The target is an XRE-family HTH domain transcriptional regulator from Microbacterium.

Target sequence: MILVRQEIGDVLRDLRLQKGRTLRQVASRASVALGYLSEVERGQKEASSEILAAVAEALDVPISNIMREVGDRISVLEGLPVISDVVPDDIAGLDPDLVAPELSLR

Starting binder sequence: SRAEKKLERYLKRLERALKKVERYYKSKKAKLKEAEEDLEELEGSGDSSFEERKEMTKEQIKILKSNIKLYERIIERLKKLIKIVRKAQ

A model of the two together, with the target as the first chain:
């Protein structure tokens, strides 16, 4: 099962850590309670659109980048291809192992 | 040659995908550790008022473990394919 609030929380936490910010710093800048932001990052609470925008601003990240990253993670979890499985035709003759079906990324 | 250039581009795409999925995997592993610590703390308290939080956390752990297994399978397949493509060069 895919839990959208979990993936949103993962992205927000990862961005915060990437920027070297503490949970308290982001909560303060976004004007949200520390405990609430902690629950959002853990996927236990869903952030409203207003809260998500405030957190995005506090992280200096466009909300569109957040949503794109969430979508990318969900795509992988849905089993959508991470790359094309098709080996280009003019390469397949170079190594028979390149056409082996057990190497499919399904 | 054209074939060698296509293989090199294919290899670069595989390597980028591997880095991306490894990042997702590491993030989920860290989240699983945190969720397991949360559950241990909730169960150690013995407070029945936390029952809904315990069940939510257990469900999250189940989902996290499922996600991690999927990422591990994808990573293994990407590494195998990268190895094959490098041998073809």
């Amino acid at each position: 099962m895919i839990l959208v609030r979990q993936e949103i929380g993962d992205v927000l936490r990862d961005l915060r850590l990437q920027k070297g910010r503490t949970l308290r710093q982001v909560a303060s800048r976004a004007s949200v309670a520390l405990g609430y932001l902690s629950e959002v990052e853990r996927g236990q609470k869903e952030a409203s659109s207003e809260i998500l925008a405030a957190v995005a601003e506090a992280l200096d990240v466009p909300i569109s980048n957040i949503m794109r990253e969430v979508g990318d993670r969900i795509s992988v979890l849905e089993g959508l291809p991470v790359i094309s499985d098709v080996v280009p035709d003019d390469i397949a003759g170079l190594d028979p192992d390149l056409v082996a079906p057990e190497l499919s990324l399904r | 040659s054209r074939a060698e250039k296509k293989l090199e581009r294919y290899l670069k795409r595989l390597e980028r995908a591997l880095k991306k999925v490894e990042r997702y995997y590491k993030s989920k592993k860290a989240k699983l550790k945190e969720a397991e610590e949360d559950l241990e703390e909730l169960e150690g308290s013995g407070d029945s008022s936390f029952e809904e939080r315990k069940e939510m956390t257990k469900e999250q752990i189940k989902i996290l473990k499922s996600n991690i297994k999927l990422y591990e399978r994808i990573i293994e397949r990407l590494k195998k394919l990268i190895k094959i493509v490098r041998k073809a060069q």

All structures and binding effects described here are computed, not measured.

## Position 38

What follows from D to A at position 38, in the binder's first helix? The mutant comes out far behind the starting design, our initial template, in the prediction. D38 forms a salt bridge with target R42, which alanine cannot do. The mutant has no reliably modelled placement, suggesting that this charge pair helps anchor the binder.

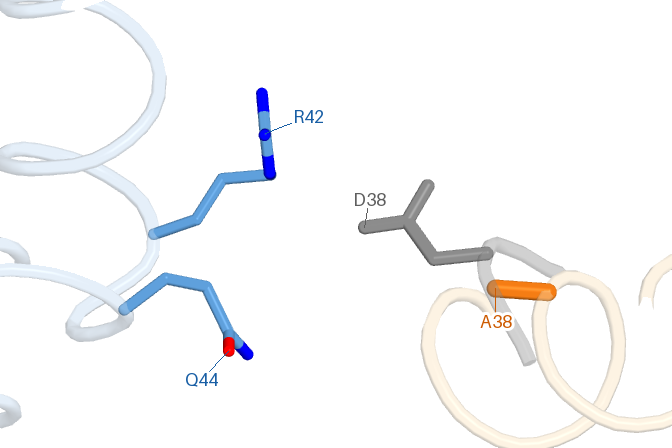
D to A at position 38 near target R42 and Q44, with the old side chain gray, the new one orange and target residues blue. Throughout, dashed lines are the polar contacts of just the one model drawn; the description keeps to bonds found in a majority of the models.

## Positions 7, 24, 56 and 80

How does the binder fare with L to A at position 7, Y to Q at 24, M to R at 56 and K to R at 80? Together they are expected to reduce affinity greatly. In the template, L7 rests on target I91, Y24 on target R73 and V76, and M56 on target Q44. Losing that packing may be the cause, but the new complex is too uncertain to tell.

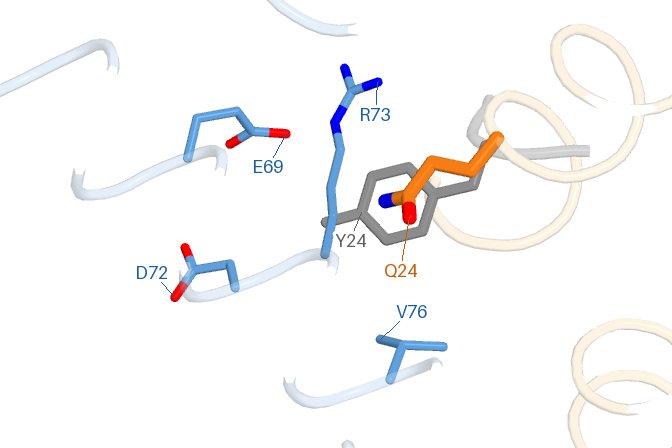
Y to Q at position 24, with target E69, D72, R73 and V76.

## Positions 7, 28, 31 and 70

What about L to K at position 7, K to Y at 28, K to E at 31 and L to V at 70? This mutant falls behind in the prediction. K7 lets go of target I91, while V70 still meets target L77. Y28 trades salt bridges to target E7 and D10 for packing and a hydrogen bond, and E31 puts a negative charge beside D10. A poorer match to this acidic patch is a plausible cause.

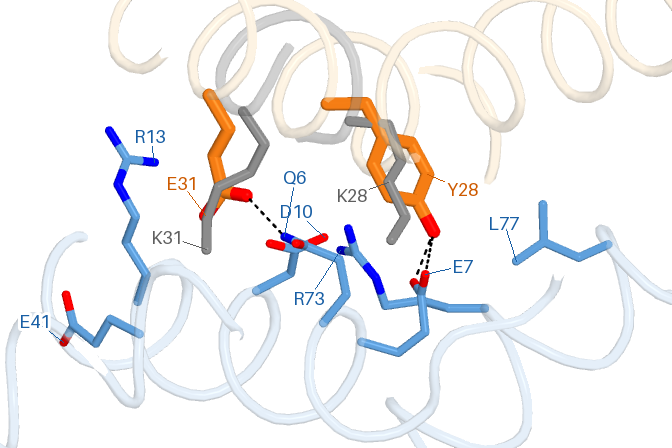
K to E at position 31 and K to Y at 28, near target E7, D10 and R73.

## Position 56

Does M to L at position 56, in the second helix, matter? Predicted affinity hardly moves. M56 lies against target Q44, which the shorter leucine only grazes, so that contact seems to contribute little. The template keeps methionine.

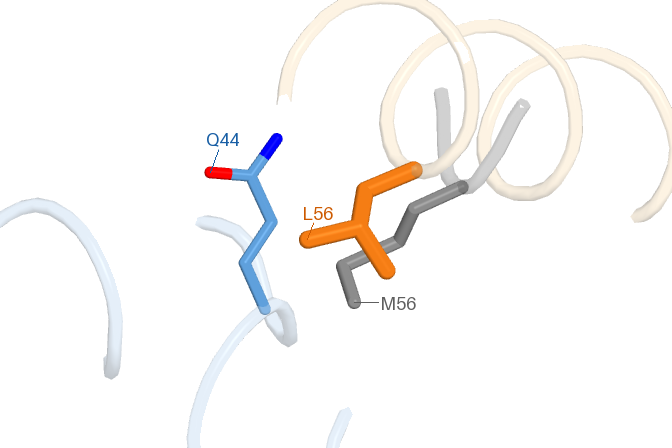
M to L at position 56, beside target Q44.

## Positions 6, 17, 38 and 77

What comes of K to F at position 6, A to W at 17, D to Q at 38 and R to W at 77? The prediction puts this mutant far behind, with no trustworthy bound arrangement. Glutamine, like alanine, lacks the charge to pair with target R42. The other three positions only brush the target in the template, but their new bulky rings could also be responsible.

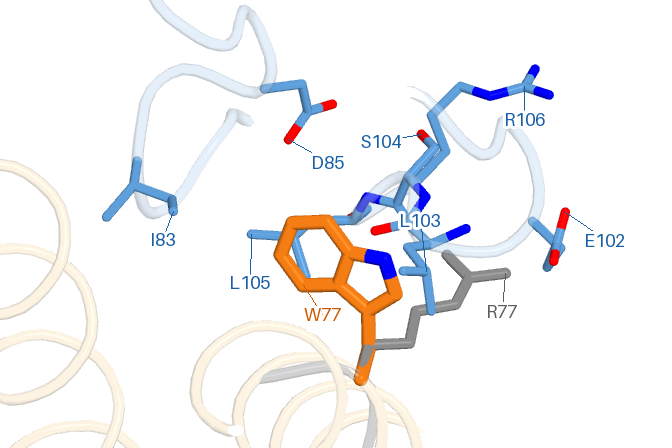
R to W at position 77, with the mutant overlaid on the template's pose near target I83, L105 and R106.

## Positions 10, 23, 24 and 60

Where do Y to H at position 10, R to K at 23, Y to D at 24 and Q to A at 60 lead? They are expected to reduce affinity sharply, and the binder's placement becomes uncertain. Aspartate at 24 is one suspect, since it removes the ring lying on target R73 and V76. The template's salt bridge from R23 to target E69 could also be disturbed.

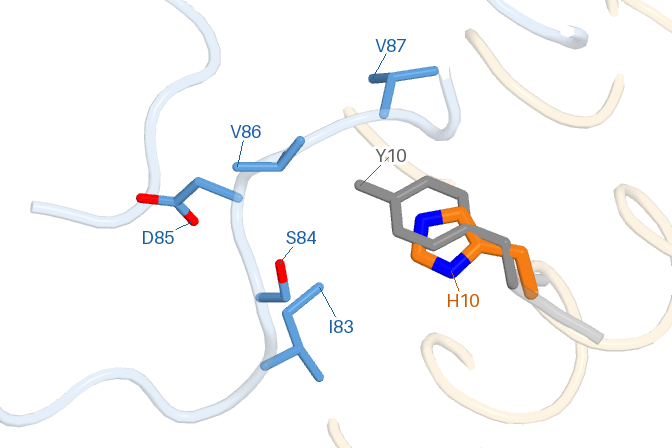
Y to H at position 10, with the mutant overlaid on the template's pose near target I83 and V87.

## Position 71

How does Y to L at position 71, in the second helix, turn out? It comes out behind in the prediction. Y71 covers target V76 and L77, whereas leucine scarcely reaches V76. Being hydrophobic is apparently not enough here, and the ring's reach and breadth probably matter.

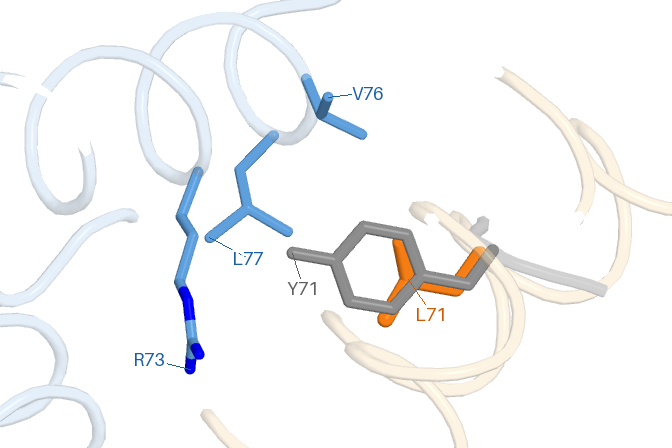
Y to L at position 71, with target R73, V76 and L77.

## Positions 7, 10, 31 and 70

What is the effect of L to K at position 7, Y to F at 10, K to F at 31 and L to Q at 70? The prediction is roughly a tie, and the template stands. K7 again loses target I91, but F10 settles against target I83, V87 and P88. F31 gives up the salt bridge to target D10 while lying across D10, E41 and R42, and Q70 retains target L77. Gains and losses may cancel.

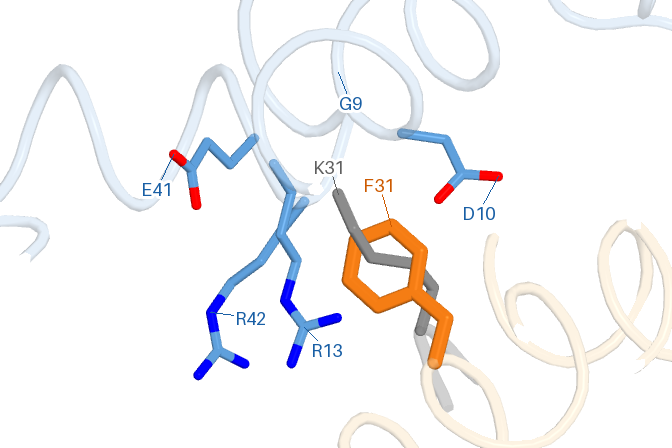
K to F at position 31, near target D10, E41 and R42.

## Position 31

And K to Y at position 31, in the first helix, alone? Expected affinity stays about level, so the replacement is not kept. Tyrosine loses the salt bridge to target D10, but rests on D10, E41 and R42 and hydrogen bonds to the backbone of the latter two. These contacts seem to compensate for the missing charge.

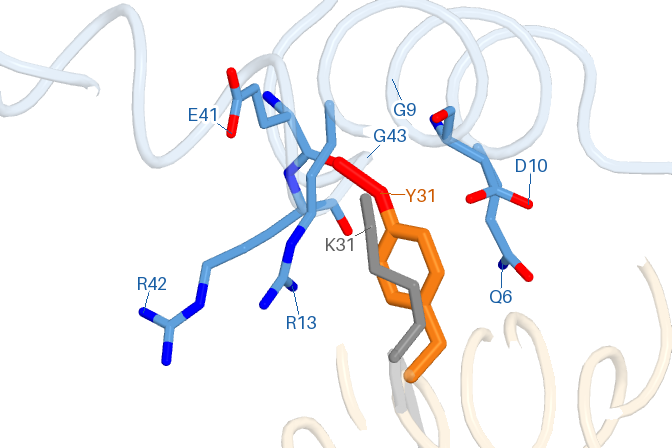
K to Y at position 31, near target D10, R13, E41 and R42.

## Position 34

What does a charge reversal in the first helix, E to R at position 34, do? It draws level with the template in the prediction and is set aside. A salt bridge to target R13 gives way to two arginines lying together. Their packing may offset the repulsion, as may new contacts between binder K31 and target Q6.

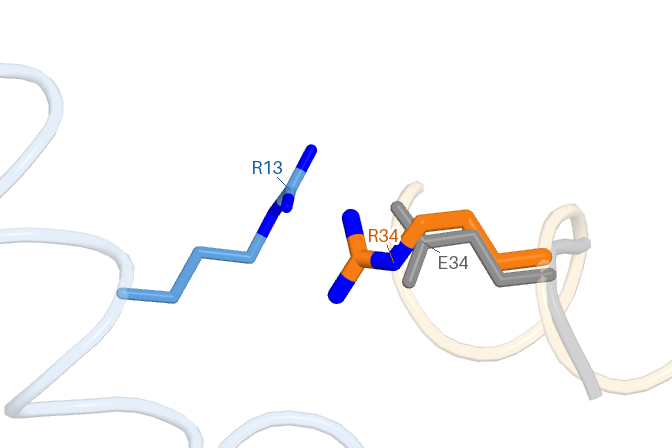
E to R at position 34, beside target R13.

## Position 64

How does L to K at position 64, in the second helix, compare? It is expected to enhance affinity, and this mutant becomes the template. Leucine hardly reaches target Q6, while lysine lies along it and donates a hydrogen bond, which likely explains the gain. Binder K31 also shifts, moving its salt bridge from target D10 to D14 and releasing the backbone of target E41.

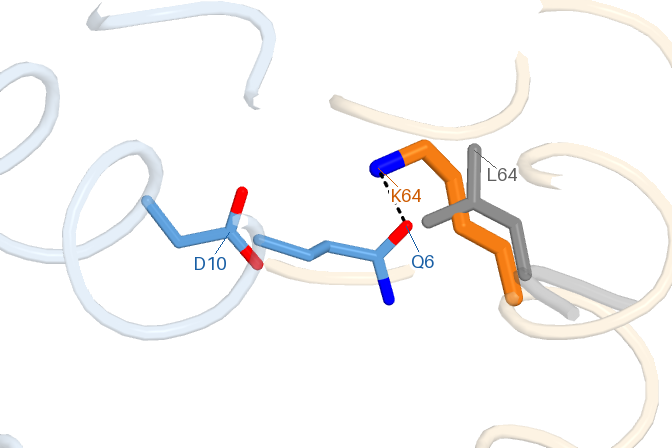
L to K at position 64, with target Q6 and D10.

## Position 28

What happens with K to M at position 28, in the first helix? The mutant comes out behind the new template in the prediction. Methionine is similar in size but uncharged, and the salt bridges to target E7 and D10 vanish. Binder K64 pairs with D10 instead, losing its hydrogen bond to target Q6. Positive charge at 28 appears to matter.

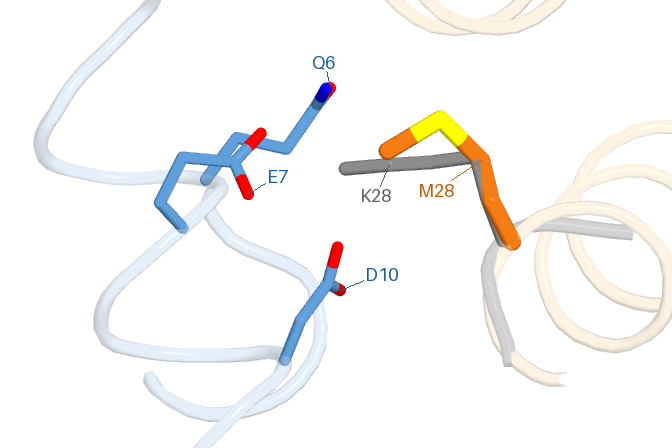
K to M at position 28, with target Q6, E7 and D10.

## Positions 16, 20, 70 and 77

What results from R to Y at position 16, K to S at 20, L to R at 70 and R to M at 77? The set is expected to reduce affinity. Positions 16 and 20 have no lasting hold on the target before or after, and M77 only skims target I83. R70 stays against target L77 and adds a hydrogen bond to its backbone. These contacts do not explain the decline.

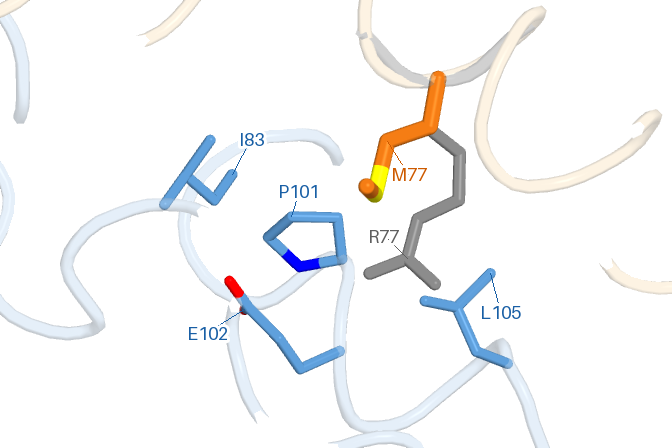
R to M at position 77, with the template overlaid on the mutant's pose near target I83 and L105.

## Position 24

Does Y to V at position 24, in the first helix, change things? It lands far behind in the prediction. Y24 spans target D72, R73 and V76, but valine reaches only R73, and neighbouring binder R23 loses its salt bridge to target E69. New salt bridges from binder K20 do not rescue the mutant. A need for a large ring would fit this result and the earlier glutamine and aspartate mutants.

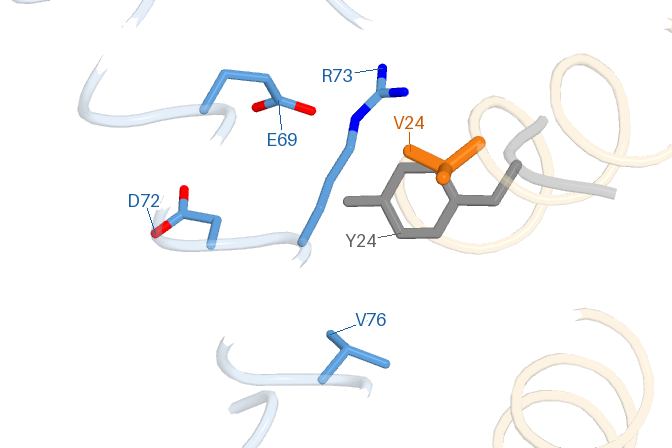
Y to V at position 24, with target E69, D72, R73 and V76.

## Positions 7, 28, 38 and 63

How do L to I at position 7, K to Q at 28, D to E at 38 and I to V at 63 add up? They are expected to reduce affinity. I7 keeps target I91, and E38 still pairs with target R42. However, Q28 offers only a hydrogen bond to target D10 in place of salt bridges, and V63 holds target L3 but loses M1. The lost charge at 28 echoes the methionine result, though its share cannot be separated out.

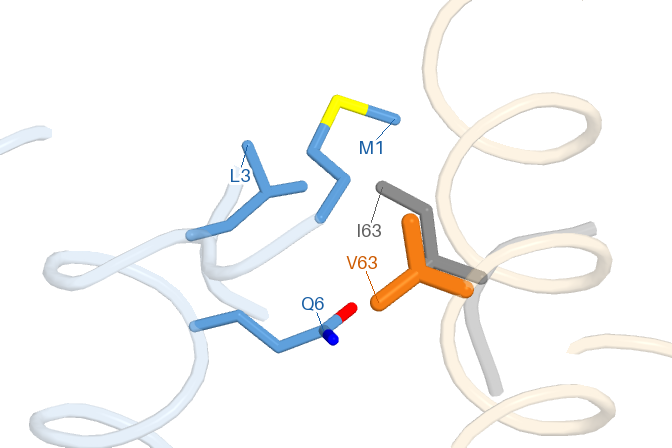
I to V at position 63, with target M1, L3 and Q6.

## Positions 24, 31, 70 and 81

What about Y to W at position 24, K to Y at 31, L to I at 70 and L to Q at 81? This mutant comes out ahead in the prediction, and all four replacements enter the template. W24 preserves the packing on target D72, R73 and V76, and its ring NH can supply the new hydrogen bond to E69. Y31 lies over target D10, R13 and D14, exchanging the salt bridge to D14 for a hydrogen bond.

I70 stays on target L77, Q81 gains target L103, and binder E34 adds a salt bridge to target R42. Broad rings with hydrogen bond donors plausibly suit these partly polar surfaces, but no single replacement can take the credit. Y31 alone made little difference in the earlier template.

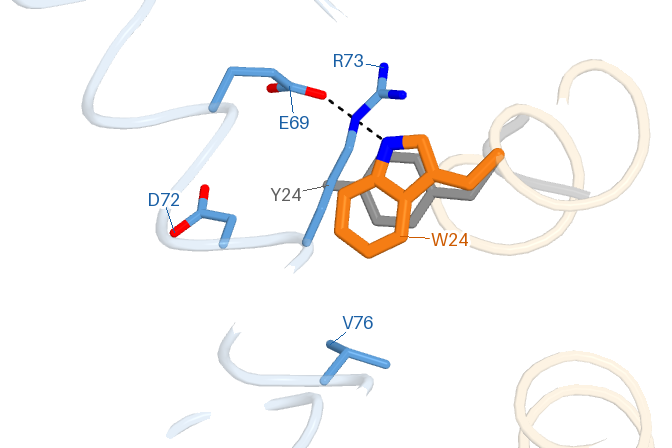
Y to W at position 24, with target E69, D72, R73 and V76.

## Position 85

What does V to A at position 85, late in the second helix, bring? Predicted affinity is essentially unchanged, and valine stays. V85 only brushes target L98, so alanine presumably has little to lose by falling out of contact.

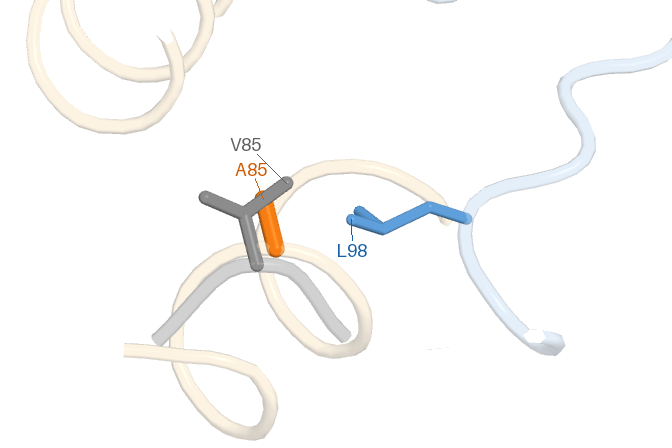
V to A at position 85, beside target L98.

## Position 88

How does A to L at position 88, near the binder's C terminus, fare? It comes out about even in the prediction, and alanine stays. A88 is at the edge of contact with target D95, and the larger leucine finds no stable partner. Binder N67 loses hydrogen bonds to target M1 and Q6 without evident cost.

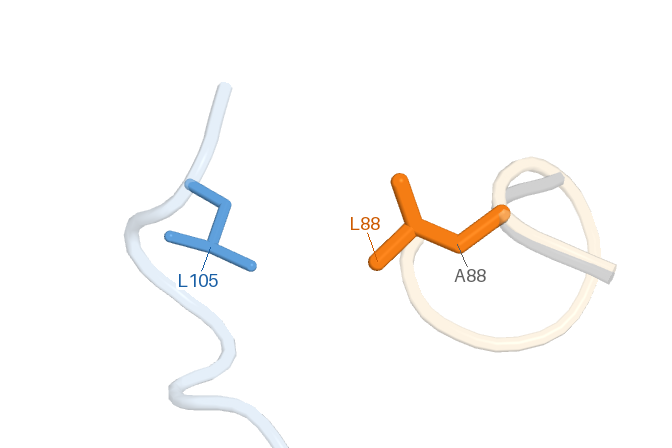
A to L at position 88, with the template overlaid on the mutant's pose near target L105.

## The resulting design

The best design overall comes out far ahead of the start in the prediction, with a confidently modelled interface. It carries Y to W at position 24, K to Y at 31, L to K at 64, L to I at 70 and L to Q at 81.

Its sequence: SRAEKKLERYLKRLERALKKVERWYKSKKAYLKEAEEDLEELEGSGDSSFEERKEMTKEQIKIKKSNIKIYERIIERLKKQIKIVRKAQ

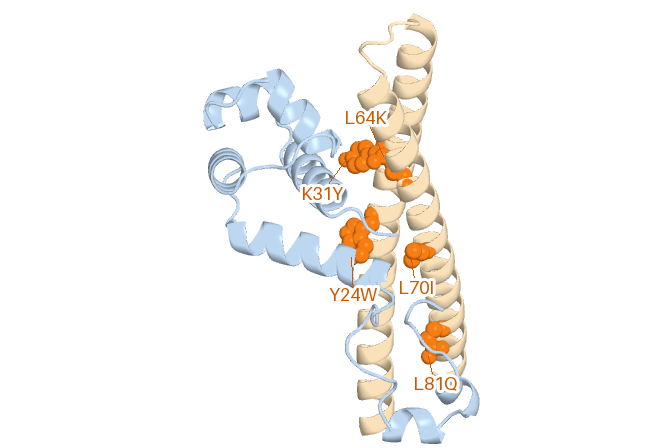
The whole final complex, with the target pale blue, the binder pale orange and side chains that differ from the start as orange spheres.

What, then, does this target want? On the binder's first helix, the predictions favor a large aromatic residue at 24 over target D72, R73 and V76, a positive charge at 28 for target E7 and D10, and an acid at 38 for target R42. On the second helix, they favor lysine at 64 to reach target Q6 and tyrosine at 71 to cover target V76 and L77. Isoleucine at 63 and 70 and glutamine at 81 also fit the modelled interface, though none is tested alone.

Position 31 accepts lysine or an aromatic ring, while 34, 56, 85 and 88 tolerate the replacements tried. The predictions argue against shrinking the rings at 24 and 71, neutralizing 28 or 38 and, less certainly, placing an acid at 31 beside target D10.